# Side-chain edits in a minibinder against a short chain dehydrogenase

The site on this short chain dehydrogenase from Gammaproteobacteria posed a mixed chemical problem. Glycine-rich loops and charged groups lay beside methionines and aromatic rings, so a 63-residue minibinder had to cover nonpolar surface without leaving buried polar groups unpaired. All structures and outcomes were computed rather than measured, with each edit's effect inferred from the predicted interface.

Target sequence: MSGIVQDKVVLVTGAAGGIGRAASEIFAREGAKVVVSDLQEDNGQETVELIEKAGGDATFIRCDVSKAADVESLVQQTVATYGHLDCAYNNAGVEGEWTRIHECTEENFDFNYNINLKGVFLCIKYQVTQFLAQKSPGAIVSTASIAGLVGSKNAGAYVAAKHGVVGLTKTAALEYATKGIRVNAVCPGVIRTPMLERMLEGKPQMEAAMLGFEPIGRFGAPSEIGEAAVWLCSDNASFVTGHAMVVDGGAIAC

Starting binder sequence: SKEDVINELLEKNPRSDEDHVIIIMLFRLLDKNKGNPELRKEIREMLAEFFGDESLVEILERL

Predicted complex (target, then binder):
């Protein structure tokens, strides 16, 4: 008896790197059998290899979350591999383009919509369908953003999609609460990435200016988002549903 | 088709949206420092480097 998700079968999308990779590793550390899902096959297999080297159990399945057939197949293959589904972390997302709203093309809006919002909708749809067929409890966590709770100039399509994820989370939580299916979101703030590290090298004054938005005095690590997602999937979060959990070092508390 | 465009964009931009909030905070810094041309230039340079796209420089100069 060791991990907070011991023997659970977990499906993670956007798992080929960053937050999704970190969360996949933490799920496995905590005893889960992990389906690592992404479009990036080589990087997704790297996540599986990291888990296996640490003594965990994982399998890679390629999926484009914007395609209903792919998402349905992903859930079916998860069940074929590990026998059932216990929880999912819907983390796939894309950046899109940065424009004022009146200059945002329909193509950029659709790109954000189809991946960041419709993709999460499709994942929730087929995951809930599976839980209902299993007649079992379940937990779903989706990566929104602090942009799912507050607005930001130049990112209207992204902001709309992430607010929609929070809306879907609340609605699904209410619809399936009596079935023991919990549905939550994580809302990350600024997360330290290799690109951020390169850009701030030799720029301590710029780093200090950016940290002015971070009451905790530092940026977050991908693993800090992963810990939140894993906890929300665990039975320790049994009374938590419909929640948009902010993990941002205090950035939007003020 | 719309699906074809989305597939092409996914293959060209496979990374996650983890840098998105960093970029939001840089735009907020730009807004807060309208009277500081030297800092604004540095912020614009970071944004352009973040995007890897010099075509955004003209848009960034309007901010």
């Amino acid at each position: 008896m060791s991990g907070i998700v011991q023997d659970k079968v977990v499906l993670v999308t956007g798992a080929a790197g960053g937050i999704g990779r970190a969360a996949s590793e933490i799920f496995a550390r905590e005893g889960a059998k992990v389906v690592v899902s992404d479009l990036q096959e080589d990087n997704g297999q790297e996540t599986v290899e990291l888990i296996e080297k640490a003594g965990g159990d994982a399998t890679f399945i390629r999926c484009d979350v914007s395609k209903a057939a792919d998402v349905e197949s992903l859930v079916q293959q998860t069940v074929a591999t590990y026998g059932h589904l216990d929880c999912a972390y819907n983390n796939a997302g894309v950046e899109g383009e940065w424009t004022r709203i009146h200059e945002c093309t329909e193509e950029n809006f659709d790109f954000n919509y189809n991946i960041n919002l419709k993709g999460v909708f499709l994942c929730i749809k087929y995951q809930v369908t599976q839980f209902l067929a299993q007649k079992s409890p379940g937990a779903i966590v989706s990566t929104a953003s602090i942009a799912g709770l507050v607005g930001s100039k130049n990112a209207g399509a992204y902001v709309a999609a992430k607010h929609g994820v929070v809306g879907l989370t609340k609605t699904a939580a209410l619809e399936y609460a009596t079935k023991g299916i919990r549905v939550n979101a994580v809302c990350p703030g600024v997360i330290r990435t290799p690109m951020l590290e390169r850009m701030l090298e030799g720029k301590p004054q710029m780093e200090a200016a950016m940290l002015g938005f971070e009451p905790i005095g530092r940026f977050g690590a991908p693993s800090e988002i992963g810990e939140a997602a894993v906890w929300l999937c665990s039975d320790n979060a049994s009374f938590v549903t419909g929640h948009a959990m902010v993990v941002d070092g205090g950035a939007i508390a003020c | 088709s719309k699906e074809d465009v989305i597939n092409e964009l996914l293959e060209k931009n496979p990374r996650s949206d983890e840098d998105h909030v960093i970029i939001i905070m840089l735009f907020r810094l730009l807004d807060k420092n309208k009277g500081n041309p030297e800092l604004r230039k540095e912020i614009r340079e970071m944004l352009a480097e973040f995007f890897g796209d010099e075509s955004l420089v003209e848009i960034l100069e309007r901010l």

Each candidate was made from the running best, initially the starting binder, and its edits were carried forward only where stated.

## Helix 1, the following loop and helix 2

The first candidate carried I6L, at a helix 1 isoleucine that grazed target Phe111 and Asn114. No net effect on binding was predicted. Leucine sat more fully against both, but binder Leu10 lost target Ile115, suggesting an even trade.

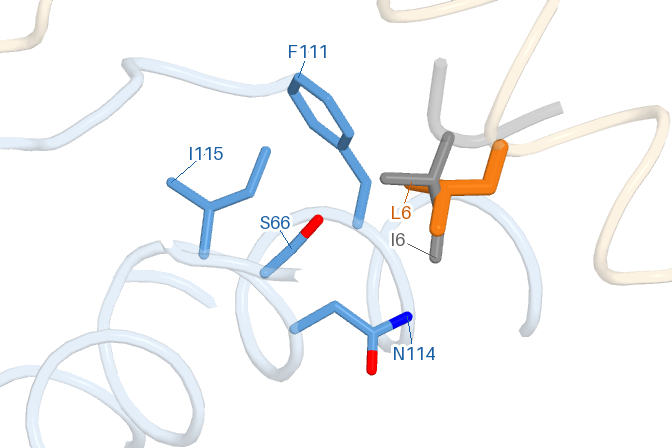
I6L near target Phe111 and Asn114, with the old side chain gray, the new one orange and target residues blue. In every panel, a dashed line is a polar contact in that particular model; the text goes by what most predictions agree on, which may be fewer bonds.

L9Y+S16A+E18P replaced a leucine lying against target Phe111, a serine brushing Gly93, and a glutamate that contacted Gly18 and hydrogen-bonded to the Ile19 backbone. It left a far weaker predicted binder. The complex could not be modelled reliably. Proline may have distorted the loop while removing that hydrogen bond, although it was not tested alone.

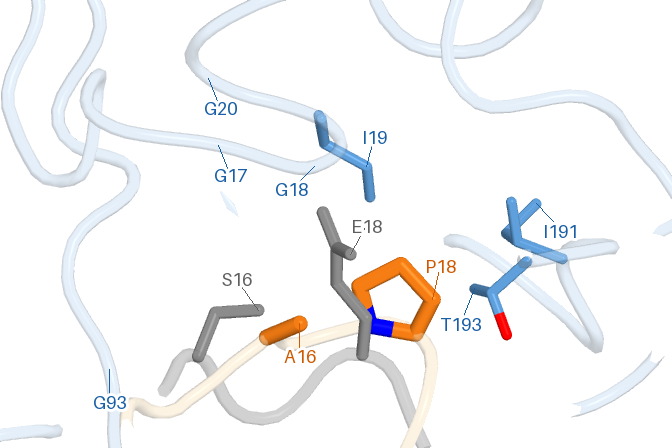
S16A+E18P near target Gly18, Ile19 and Gly93.

M25V shortened a helix 2 residue resting on target Val190 and Phe213. The prediction marked this as probably a better binder, and it became the running best. Valine kept Phe213 and exchanged Val190 for Met210, so a compact, less flexible side chain may have fitted this nonpolar patch better.

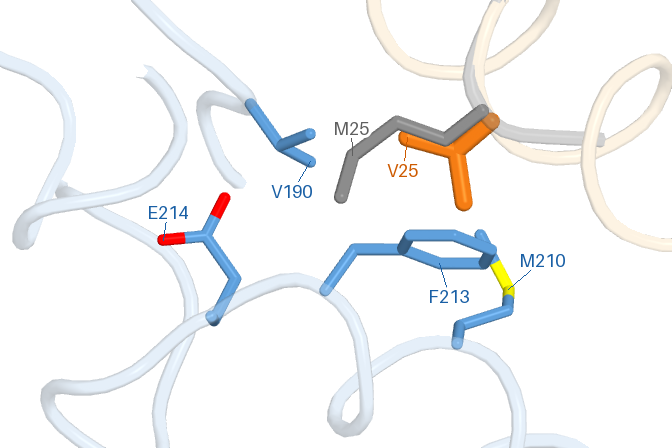
M25V among target Val190, Met210 and Phe213.

D17T+E18Q+E42W removed three acids. Binder Asp17 had formed a salt bridge with target Lys162 and a hydrogen bond with Tyr158, while binder Glu18 met target Gly18 and Ile19, and binder Glu42 met target Met206. As modelled, the combination appeared to impair binding greatly. No dependable arrangement emerged, possibly because the loop's carboxylates had anchored it.

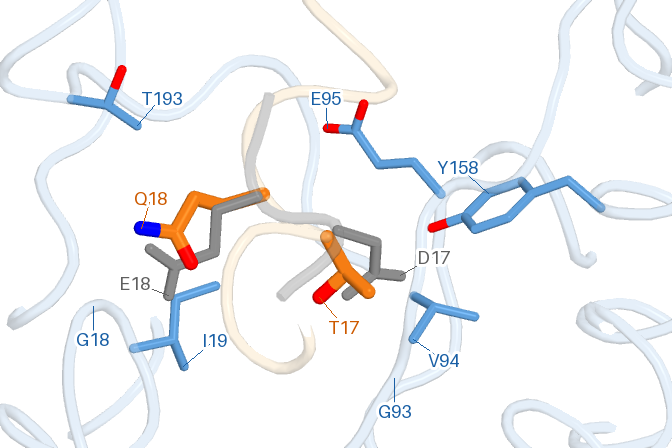
D17T+E18Q near target Ile19, Gly93 and Tyr158.

The binder was next changed by S16L+E18H+H20Y+E49S. The original serine and loop glutamate lay by target Gly93 and Ile19 respectively, the histidine against Glu95, Trp98 and Tyr158, and the helix 3 glutamate against Met199. Severe impairment was predicted, and the binder's placement was uncertain. Larger side chains may have crowded the site, but no single edit could be blamed.

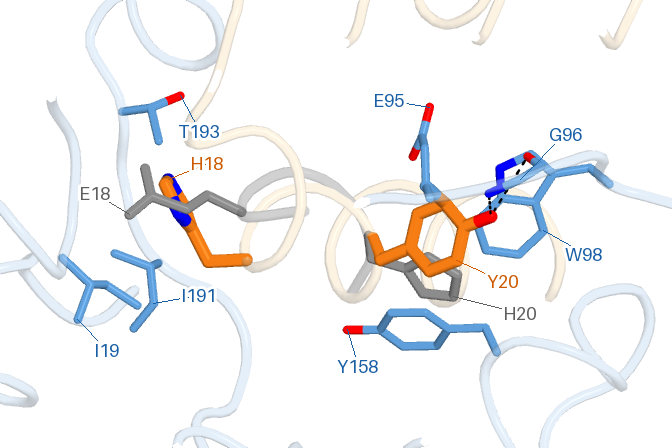
E18H+H20Y near target Ile19, Trp98 and Tyr158.

R15N, at a loop arginine that skimmed target Val94 and Met195, left a weaker predicted binder. Asparagine made only glancing contacts, including target Asp38 and Gly93, while nearby binder residues gained backbone hydrogen bonds. These contacts did not explain the decline.

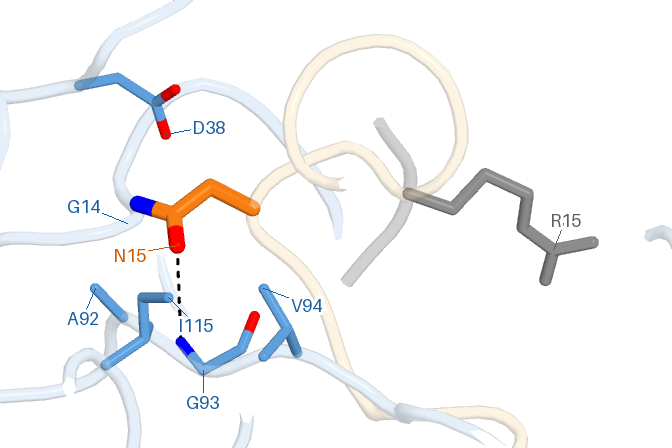
R15N near target Asp38, Gly93 and Val94, with the old binder superposed on the new pose.

H20R replaced the histidine lodged against target Glu95, Trp98 and Tyr158. The computed verdict was a much worse binder, with no reliable bound position. The long, charged arginine probably could not be accommodated beside the two aromatic rings.

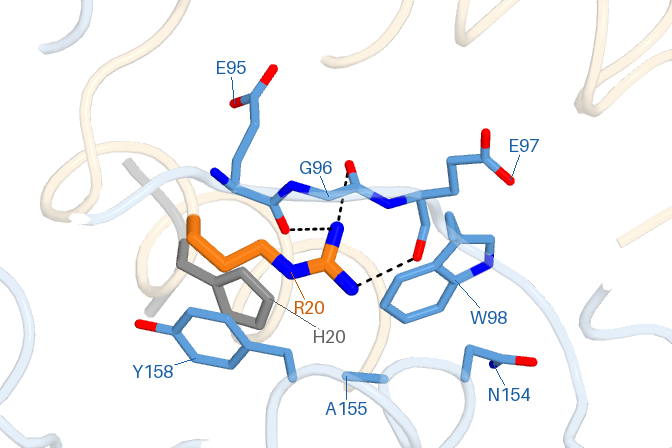
H20R beside target Glu95, Trp98 and Tyr158.

## The flanks of the interface

N13W+K32Y+E49W placed aromatic rings at two positions in light contact, one with target Gly96 and Phe111 and one with Phe213, and at a third resting on Met199. In the model, this appeared to impair binding. The rings settled on target Phe111, Phe213 and Met199, and binder Trp49 also reached target Met195 and Arg198. The added contact offered no explanation for the loss.

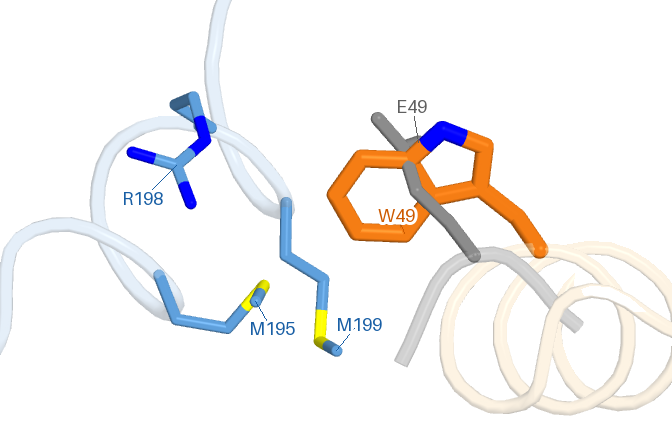
E49W beside target Met195, Arg198 and Met199.

K2Y+N7F+L56F altered residues marginally in contact with target Asp110, with Asp64 and Lys67, and with Trp98, respectively. What followed was a predicted impairment. Binder Tyr2 hydrogen-bonded to target Asn114, but neither phenylalanine found a firm partner, perhaps leaving nonpolar surface exposed for no return.

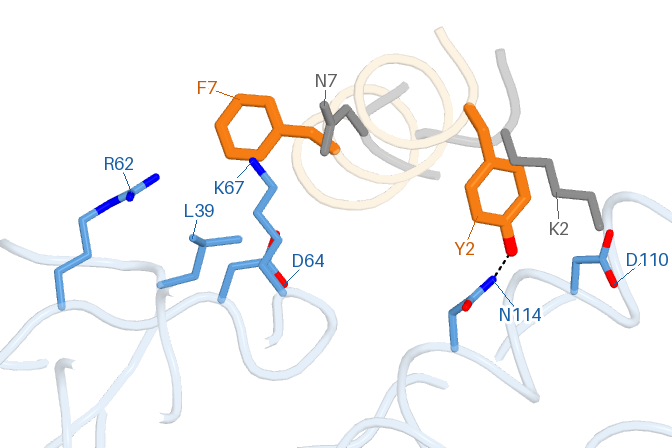
K2Y+N7F near target Asp64, Lys67, Asp110 and Asn114.

I6L+R15E+V21G+I59Y replaced an isoleucine on target Asn114, the arginine near Val94 and Met195, a valine against Ile146, Gly189 and Val190, and a helix 4 isoleucine without a lasting partner. It left a stronger predicted binder, which became the running best.

Binder Tyr59 lay against target Thr99 and Glu103 and hydrogen-bonded to Asn154 and the Arg100 backbone, while binder Leu6 met target Asp110 and Phe111. The tyrosine's new foothold may have outweighed the sparse contact of the glycine and the glutamate's closeness to the like-charged target Asp38, but the contributions were not separated.

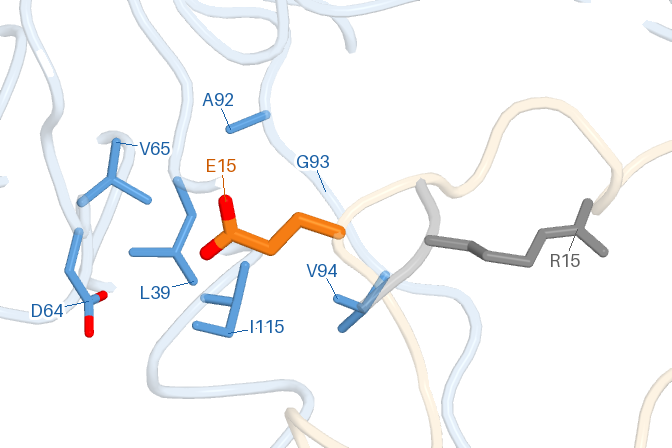
R15E near target Leu39, Asp64 and Gly93.

## Around target Trp98 and Phe111

L6Y+I23M+F27N changed the leucine on target Asp110 and Phe111, an isoleucine on Glu95 and Trp98, and a phenylalanine on Trp98 and Asn154. The prediction indicated a far worse binder. Binder Asn27 hydrogen-bonded to target Ser152, Lys153 and Asn154, but binder Glu18 lost its bond to target Ile19. The new polar contacts may not have repaid that loss and the removal of an aromatic ring from beside Trp98.

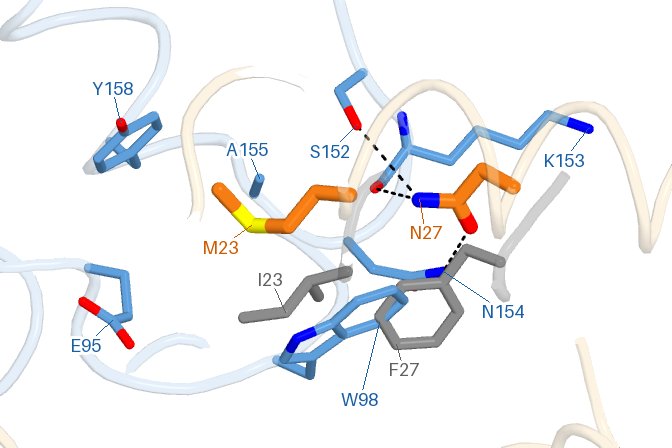
I23M+F27N near target Trp98, Ser152, Lys153 and Asn154.

H20A removed a ring that by then contacted target Trp98 and hydrogen-bonded to Ser145, Tyr158 and the Pro188 backbone. When modelled, it appeared to leave binding unaffected. Alanine still touched Trp98 and Tyr158, suggesting that the histidine's hydrogen bonds had only offset the cost of burying it.

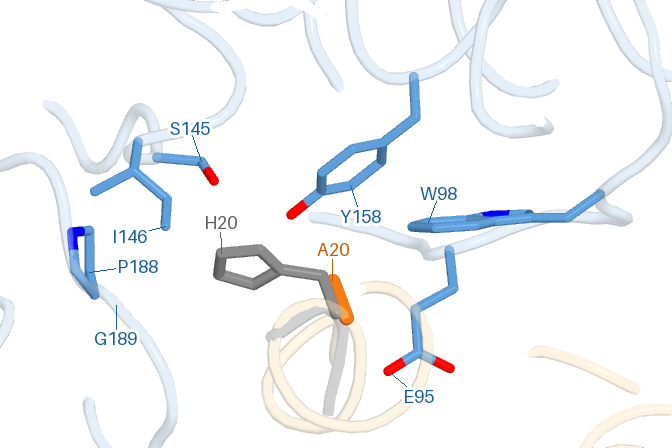
H20A among target Trp98, Ser145, Tyr158 and Pro188.

N7R+L10Y+H20A combined the same truncation with edits to an asparagine grazing target Lys67 and a leucine on Leu39 and Phe111. Enhanced binding was predicted, and all three edits entered the running best.

Binder Tyr10 kept the leucine's partners, added target Val94 and Ile115, and hydrogen-bonded to Asp64. Binder Lys2 gained a salt bridge with target Glu97, whereas the new arginine had no persistent contact. Since H20A alone had been neutral, the tyrosine was the likeliest contributor, its ring and hydroxyl suiting a nonpolar patch edged by an acid, though it was never tested separately.

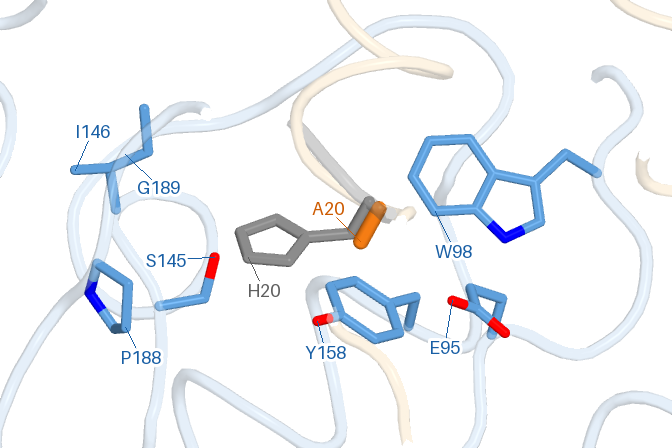
H20A near target Trp98, Ile146 and Tyr158.

## Helices 2 to 4 and the methionine-rich surface

V25L+R28M+M46T altered the valine on target Met210 and Phe213, an arginine on Phe213, and a methionine on Met199 and Met206. It left the binder weaker in prediction. Those contacts persisted, with leucine adding target Val190 and threonine hydrogen-bonding to Lys203, but binder Lys2 lost its salt bridge. A preference for a small residue at position 25 would fit both this result and M25V, although the other edits could have been responsible.

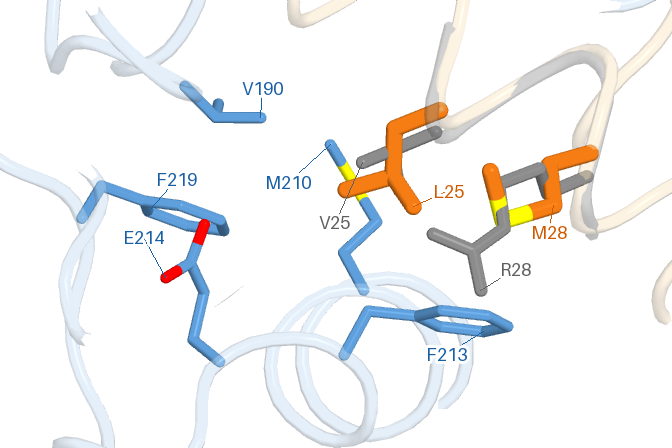
V25L+R28M near target Val190, Met210 and Phe213.

S55Q, at a helix 4 serine that did not engage the target, was computed to be a probably neutral change. Glutamine also found no partner, presumably because the position lay outside the interface.

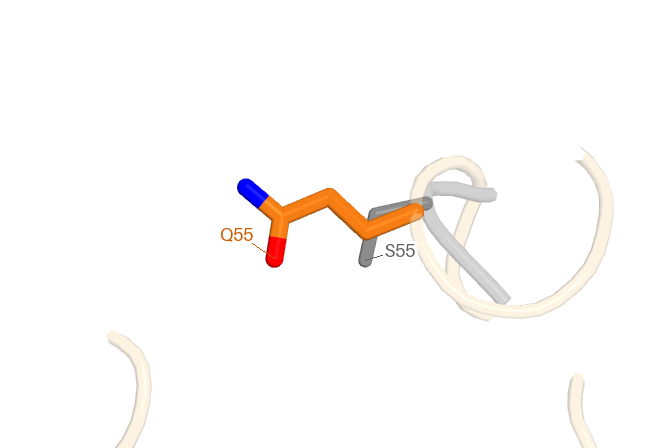
S55Q, with no target residue near enough to be drawn.

F50I replaced a helix 3 ring lying on target Met195 and Met199. Modelled binding appeared unaffected. Isoleucine retained both methionines, although binder Glu49 lost Met199, so nonpolar contact seemed sufficient here without aromaticity.

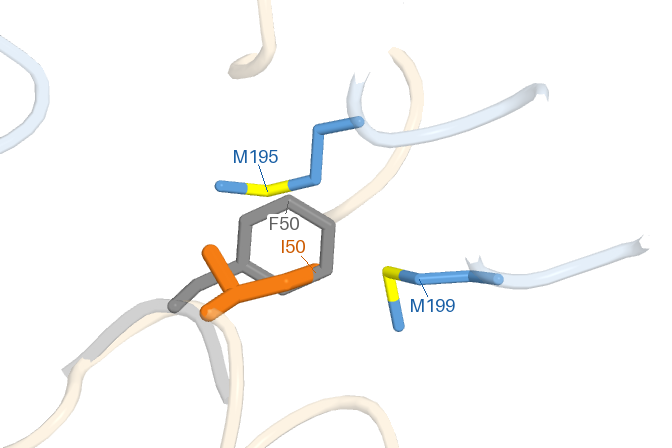
F50I beside target Met195 and Met199.

## The helix 1 face and the loop backbone

L6E put a charge in place of the leucine that by then lay against target Glu97, Asn108 and Phe111. The predicted consequence was impairment. Glutamate held no stable contact, and binder Lys2 lost its salt bridge to Glu97. Lost nonpolar contact and repulsion from that target acid were plausible causes.

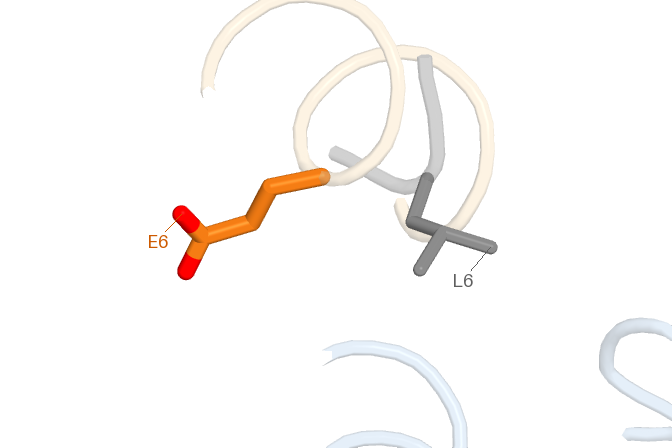
L6E, with the old binder superposed on the new pose and no target residue near enough to be drawn.

S16G, at a serine sharing a backbone hydrogen bond with target Gly93, left an equally good predicted binder. Glycine only brushed that target loop, but binder Asp17 gained a backbone bond to Gly93, which may have compensated.

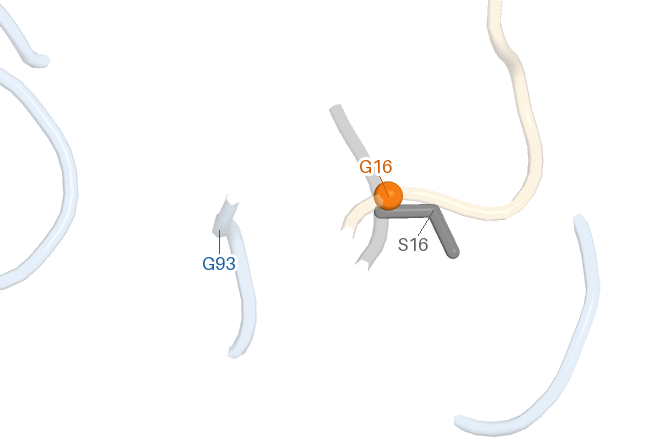
S16G beside target Gly93.

## The whole interface

The overall best was the candidate that introduced N7R+L10Y+H20A. It differed from the start by I6L+N7R+L10Y+R15E+H20A+V21G+M25V+I59Y and was predicted to bind far better, with a confidently modelled interface.

Final binder sequence: SKEDVLRELYEKNPESDEDAGIIIVLFRLLDKNKGNPELRKEIREMLAEFFGDESLVEYLERL

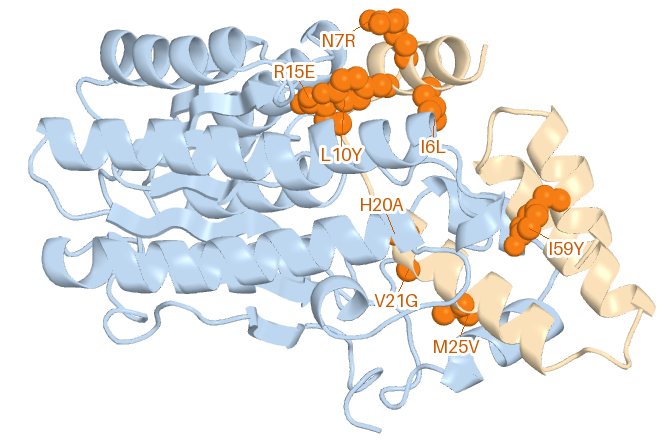
The final complex, with the target pale blue, the binder pale orange and side chains differing from the start shown as orange spheres.

The predictions favored an aliphatic residue at binder position 6 against target Phe111, and a compact valine at 25 against Met210 and Phe213. Tyrosines at 10 and 59, each introduced alongside other edits, combined ring contact with hydrogen bonds. The favored binder also kept acids at 17 and 18 for target Lys162, Tyr158 and the Ile19 backbone, and nonpolar residues at 23, 24 and 27 around Trp98 and at 46 and 50 along the methionines. Position 20 accepted histidine or alanine, and position 50 phenylalanine or isoleucine.

The predictions disfavored arginine at 20, glutamate at 6 and asparagine at 15, as well as every combination that replaced binder Glu18 or Phe27. They gave no consistent reward for extra aromatic bulk on the flanks, even where it added contact.